Designing a minibinder against CysO

The binder covers a surface of CysO, a sulfur carrier protein from Mycobacterium tuberculosis, that spans a helix, exposed strands, neighboring loops and the C-terminal tail. Hydrophobic side chains mingle there with polar and charged ones.

The target sequence is: MNVTVSIPTILRPHTGGQKSVSASGDTLGAVISDLEANYSGISERLMDPSSPGKLHRFVNIYVNDEDVRFSGGLATAIADGDSVTILPAVAGG

The starting binder, 66 residues in three helices, is: SVREMLEAIAEDADEYVRQGKLKHIRTYVKNLKGMLEDYPDKLTEEDKARIRAVIERDERLIKENQ

Structure prediction before any mutation:
């Protein structure tokens, strides 16, 4: 499944300034892994280091305007052409 | 840094206004308030003041554009 991921301003150094990028995966978790493979360091800005497999508390991710916390978190299914929006946390700053 | 993150949030909020995506601005406001509630001992008074100012700015943006 191929999706467009909107990159918030704070994360754009990881993507070389790109405001959106393409990624692939059958679930949100797979999409995040694909992003990390292409843009080193981005996954740690999204994931809770103390709770493996969970997003950071103040990170929100939307798939087609629905907050994934209400659709299965990282297990959220991804359809071809979906839009993913990342709203980052103040983690590690 | 907190300052860098808040500057980025303000830039994102302006973009979301242009896109009509006020829901995302509301999400930033909720998360900034959560930071003040959960990490008071990890934030300087200057950082707290900056966070509150961005909250007020974002709340104004939402009010003016709904």
């Amino acid at each position: 499944m191929n999706v467009t991921v909107s990159i918030p301003t704070i994360l754009r150094p990881h993507t070389g300034g790109q405001k959106s990028v393409s990624a692939s995966g059958d679930t949100l978790g797979a999409v995040i892994s694909d992003l990390e493979a292409n843009y080193s360091g981005i996954s740690e800005r999204l994931m809770d280091p103390s709770s493996p497999g969970k997003l950071h508390r103040f990170v929100n991710i939307y798939v087609n305007d629905e907050d994934v916390r209400f659709s299965g978190g990282l297990a959220t299914a991804i359809a071809d052409g979906d839009s993913v929006t990342i709203l980052p946390a103040v983690a590690g700053g | 840094s907190v300052r860098e993150m808040l500057e980025a949030i303000a830039e994102d909020a302006d973009e979301y206004v242009r896109q009509g995506k006020l829901k995302h601005i509301r999400t930033y406001v909720k998360n900034l308030k959560g930071m003040l509630e959960d990490y008071p001992d990890k934030l300087t008074e200057e950082d707290k003041a900056r966070i509150r100012a961005v909250i007020e700015r974002d709340e104004r943006l939402i009010k003016e554009n709904q």

All structures and outcomes here are computed, not measured, and real binding may differ. Each variant is compared with its parent, the best design so far.

I'm tempted to discard the binder mutation K to L at position 30. Would we miss a better binder? No, predicted binding declines. Neither side chain at this helix 2 position touches the target steadily, though binder Y28 loses its contact with target P88. The cost may therefore be indirect.

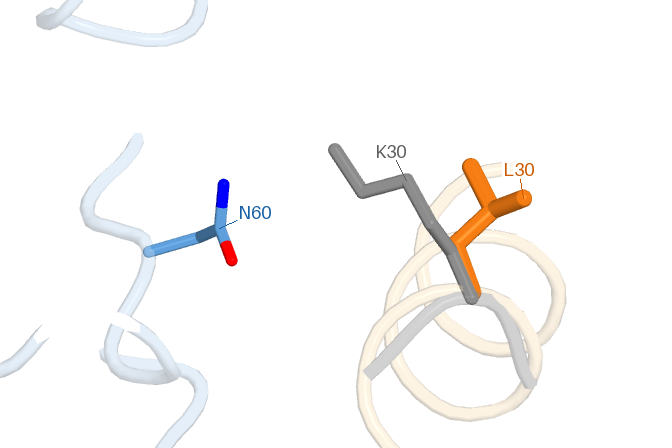
K to L at position 30 near target N60, with the old side chain gray, the new orange and the target blue. The close-ups each come from a single predicted structure, whose polar contacts are dashed; a bond that most other predictions lack is treated as absent in the text.

Do A to K at position 8, Y to M at position 16 and H to L at position 24 together hurt or help? They hurt predicted binding greatly. In the parent, A8 rests against target T9 and I10, H24 against target Y62 and L87, and Y16 grazes target T85, I86 and L87. The variant cannot be placed reliably, and no single mutation can be blamed.

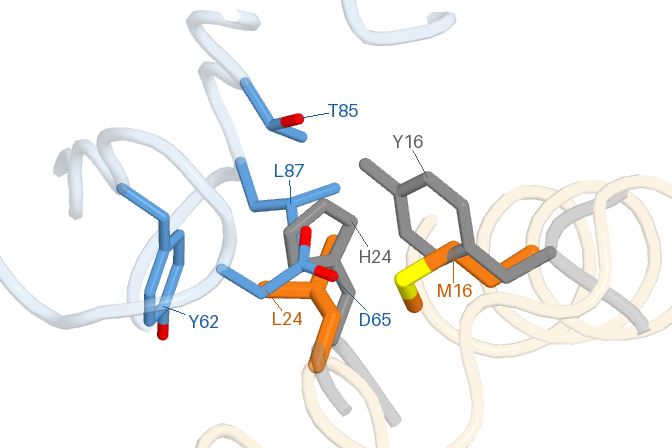
H to L at position 24 and Y to M at position 16, with the parent overlaid on the new pose, near target Y62, D65, T85 and L87.

D to N at position 12, K to L at position 23 and T to V at position 27: good idea or bad? Bad; predicted binding drops steeply, and the binder's placement becomes uncertain. All three original residues make hydrogen bonds: D12 to target T9 and its backbone, K23 to the backbone of target D65, and T27 to target Y62. Leucine and valine side chains cannot form such bonds, which may contribute.

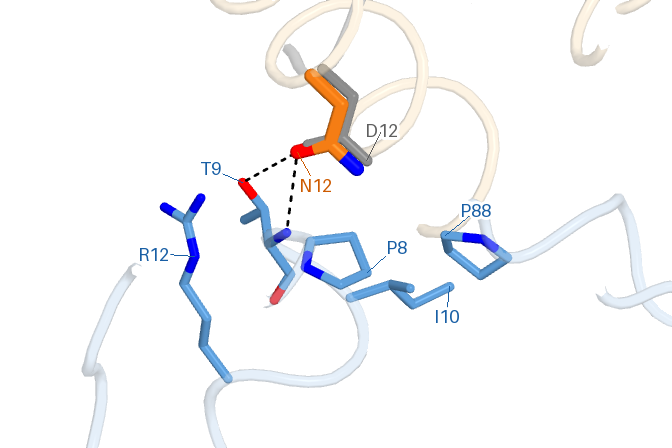
D to N at position 12, with target P8, T9, I10, R12 and P88.

With Y to L at position 39, would the binder hold on more firmly? No, about as firmly in the prediction, so the parent stays. Tyrosine at this helix 2 position leans on target F58, whereas leucine meets target A91. One hydrophobic contact seems to substitute for another.

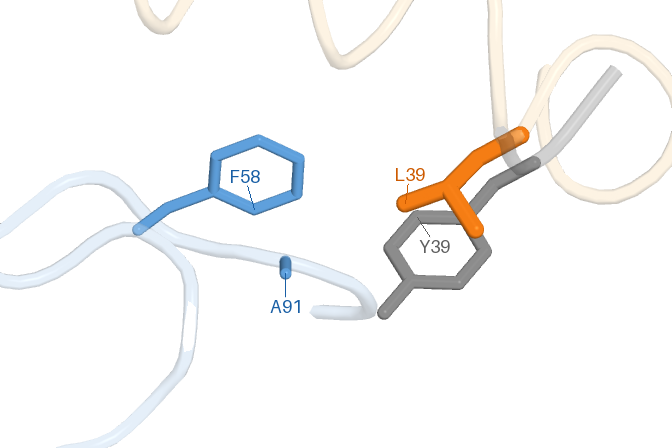
Y to L at position 39, with target F58 and A91.

Can A to W at position 8, with H to L at position 24, be regarded as beneficial? No, the pair is predicted to be detrimental. Binder W8 still touches target T9 and I10, while L24 keeps target Y62 and L87 and adds T85. These contacts don't explain the decline. Tryptophan may be bulky for alanine's place, but that effect isn't isolated.

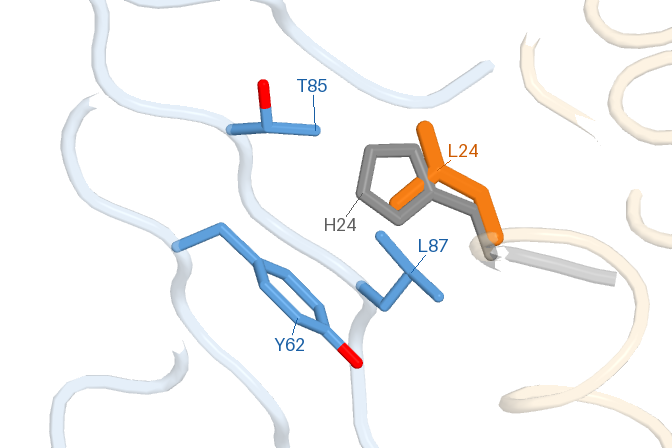
H to L at position 24, with target Y62, T85 and L87.

Does binding survive I to M at position 25 intact? No, it is predicted to weaken greatly. Neither residue at this helix 2 position has a lasting target contact, and the variant even gains contacts elsewhere, so the interface offers no explanation. Perhaps the branched isoleucine supports the binder's own fold.

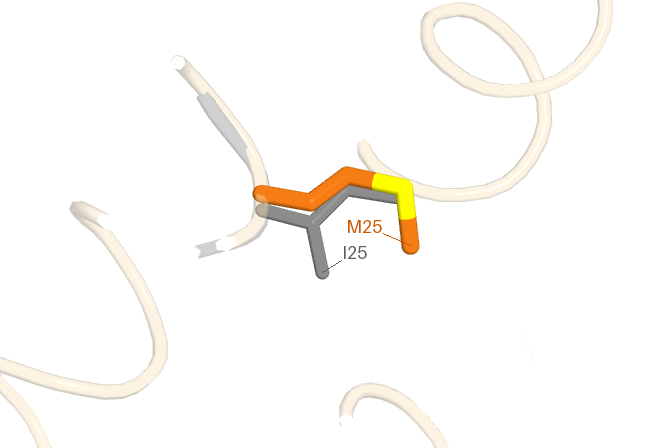
I to M at position 25, with no target residue close enough to show.

Suppose I drop N to W at position 31. Am I losing a better binder? No, modelled binding falls sharply. Binder N31, midway along helix 2, lies against target F58 and hydrogen bonds to its backbone and to target N60. Tryptophan probably cannot reproduce that compact polar arrangement, and the variant finds no dependable docking position.

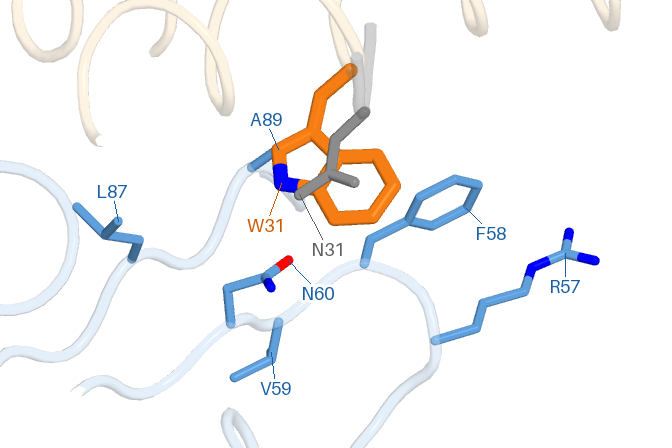
N to W at position 31, with target R57, F58, V59, N60, L87 and A89.

Does N to G at position 31 hurt or help? It hurts predicted binding severely. Glycine loses the hydrogen bonds and only brushes target F58, while binder M5 loses target V90. Since both a large residue and a tiny one fail here, asparagine's particular bonding is likely what matters.

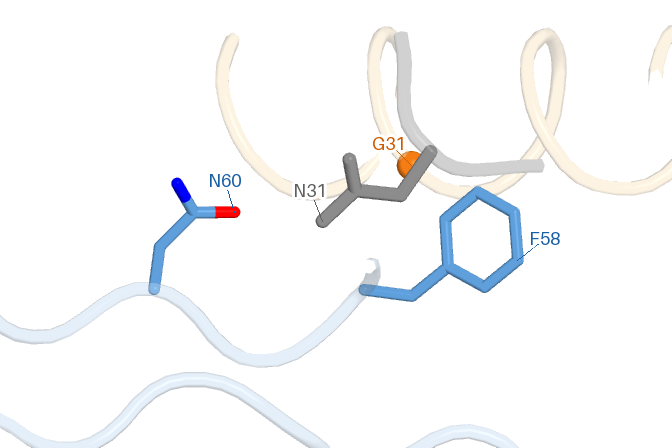
N to G at position 31, with target F58 and N60.

How about E to G at position 11 with T to V at position 27, good idea or bad? Bad; computed binding plunges, leaving no trustworthy arrangement of the complex. Binder E11 only skims target T9, but T27 sits against target N60 and L87 and hydrogen bonds to Y62. Valine keeps threonine's shape without its hydroxyl, and glycine can destabilize a helix, so either could be responsible.

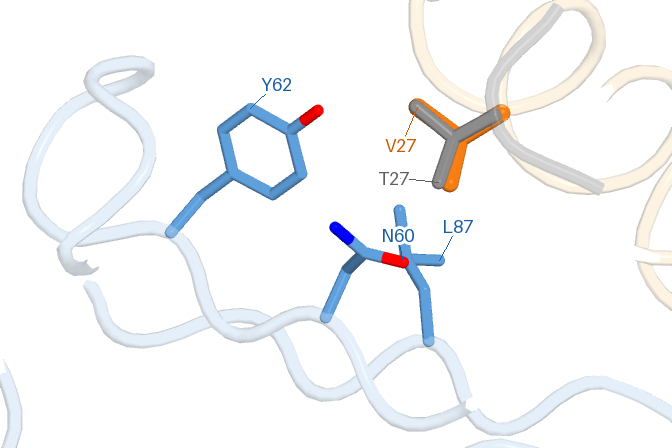
T to V at position 27, with target N60, Y62 and L87.

Would H to E at position 24 plus T to I at position 27 give a firmer hold? No, the predicted hold is far weaker, and the binding position is unclear. Both parent residues engage target Y62 and L87. Glutamate would bring a charge to that largely hydrophobic patch, and isoleucine lacks the hydroxyl that bonds to Y62. Both are plausible costs.

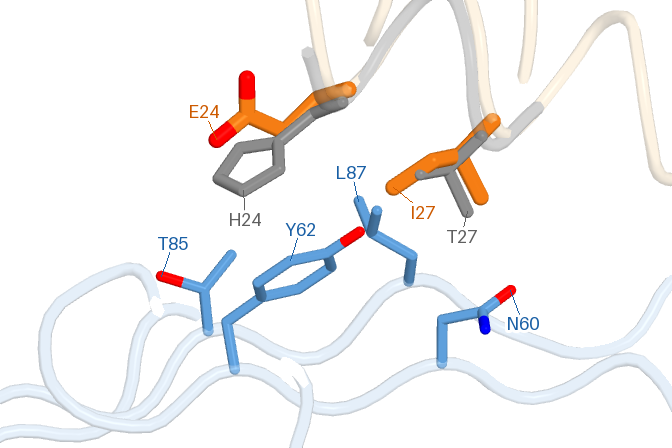
T to I at position 27 and H to E at position 24, with target N60, Y62, T85 and L87.

Is there a benefit in combining A to E at position 10, R to K at position 18 and K to L at position 30? No, predicted binding suffers. None of these positions holds a target contact before or after. Binder Y28 again loses target P88, as with the position 30 mutation alone, which may suffice to explain the decline.

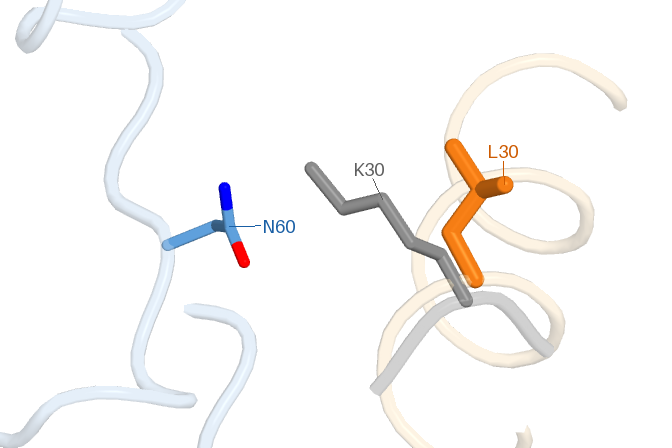
K to L at position 30, with target N60.

Does binding come through K to H at position 23 intact? Yes, it is predicted to be about the same, and the parent stays. Early in helix 2, both residues lie against target Y62. Lysine hydrogen bonds to the backbone of target D65, and histidine also bonds to D65, apparently filling a similar role.

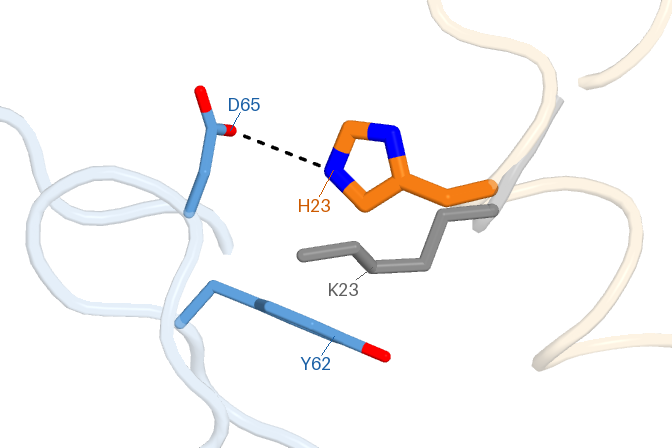
K to H at position 23, with target Y62 and D65.

I'm tempted to skip H to F at position 24. Would we miss a better binder? Yes, it is predicted to bind better, and it becomes the parent. Phenylalanine keeps target Y62 and L87 and reaches T85, while binder Y16 settles against target L87. A nonpolar ring seems to suit these strands. Leucine reaches the same residues in a losing variant, so either the ring matters or the accompanying W8 masks a gain.

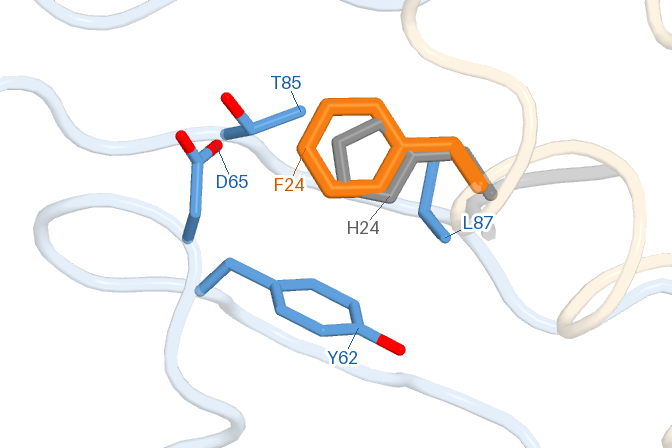
H to F at position 24, with target Y62, D65, T85 and L87.

Would you say D to E at position 38 hurts or helps? Neither, by prediction, so the parent is unchanged. Both acids, late in helix 2, form a salt bridge with target R57, though glutamate gives up aspartate's close packing against it. The charge may matter more than the length.

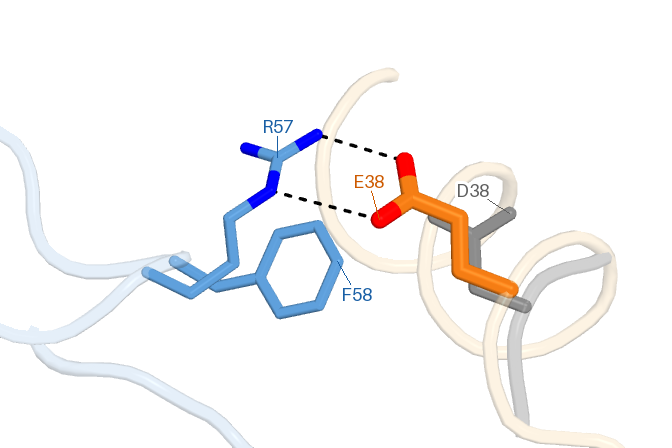
D to E at position 38, with target R57 and F58.

D to E at position 38, Y to D at position 39 and P to A at position 40: good idea or bad? Good; predicted affinity rises slightly, and all three enter the parent. Binder E38 keeps the salt bridge to target R57, and D39 trades tyrosine's contact with target F58 for its own bridge to R57. Position 40 makes no steady contact, though alanine generally suits helices better than proline. The credit cannot be divided.

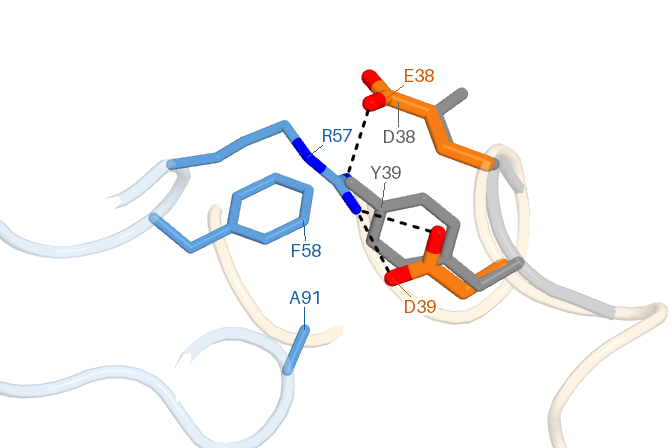
Y to D at position 39 and D to E at position 38, with target R57, F58 and A91.

Would the binder grip more firmly with A to E at position 49? No, the expected grip is about the same, and the mutation is left behind. This helix 3 position engages no target residue in either form, which probably explains the indifference.

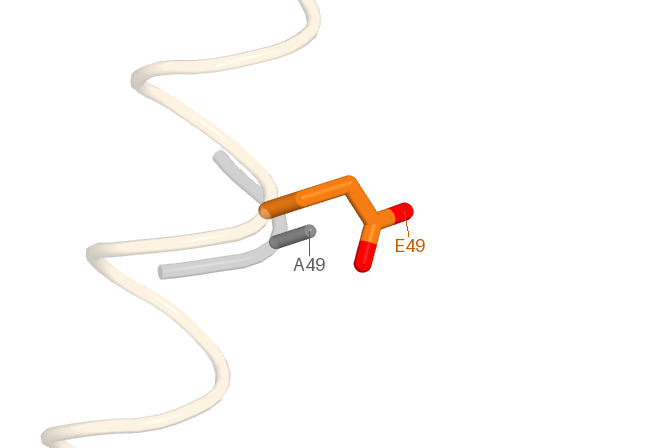
A to E at position 49, with no target residue close enough to show.

Can Y to M at position 28, with D to M at position 39, be counted as beneficial? Yes, predicted binding improves slightly, and both are kept. Binder M28 retains target P88 but loses L87, while M39 gives up the bridge to target R57 and merely grazes F58 and G92. On helix 1, binder I9 now meets target P88, and D12 gains packing with target T9 and a salt bridge with R12. Better seating of that helix may outweigh the losses, but neither mutation is tested alone.

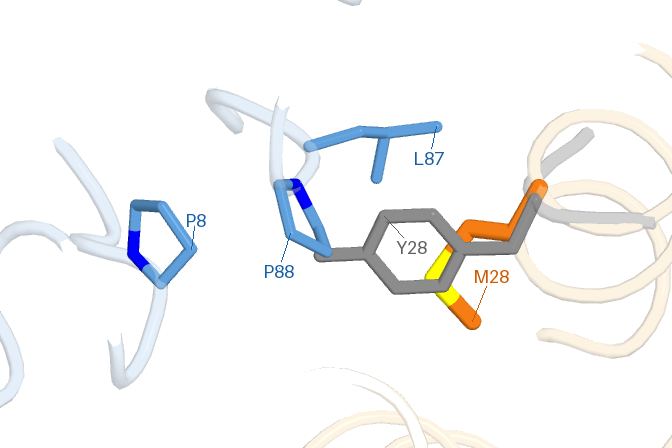
Y to M at position 28, with target P8, L87 and P88.

That variant is the best overall, predicted to bind far better than the start, with a confidently modelled interface. It carries F24, M28, E38, M39 and A40.

Its sequence is: SVREMLEAIAEDADEYVRQGKLKFIRTMVKNLKGMLEEMADKLTEEDKARIRAVIERDERLIKENQ

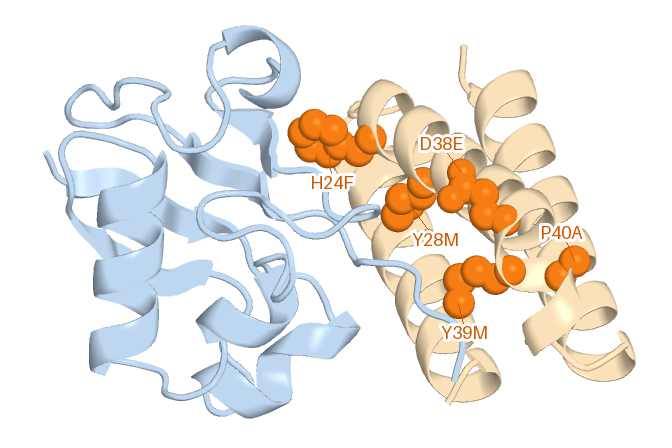
The final complex, with the target pale blue, the binder pale orange and side chains that differ from the start as orange spheres.

So what does CysO want from a binder? The predictions favor hydrophobic packing interspersed with compact hydrogen bonding residues. On helix 2, that means phenylalanine at 24 against target Y62, T85 and L87, asparagine at 31 bonding to target F58 and N60, and probably threonine at 27 bonding to target Y62. Lysine or histidine at 23 serves target D65, and either acid at 38 serves target R57, while position 39 tolerates varied chemistry. In the best design, binder M5, L32 and M35 cover target V90, binder I9 and M28 meet target P88, a small A8 sits against target T9 and I10, and binder D12 links target T9 and R12.

The predictions disfavor tryptophan or glycine at binder position 31, as well as methionine at 25 and leucine at 30, even though those two make no steady target contact. They also caution against large residues at 8, an acid at 24 and nonpolar replacements at 27, although that evidence comes only from combined mutations.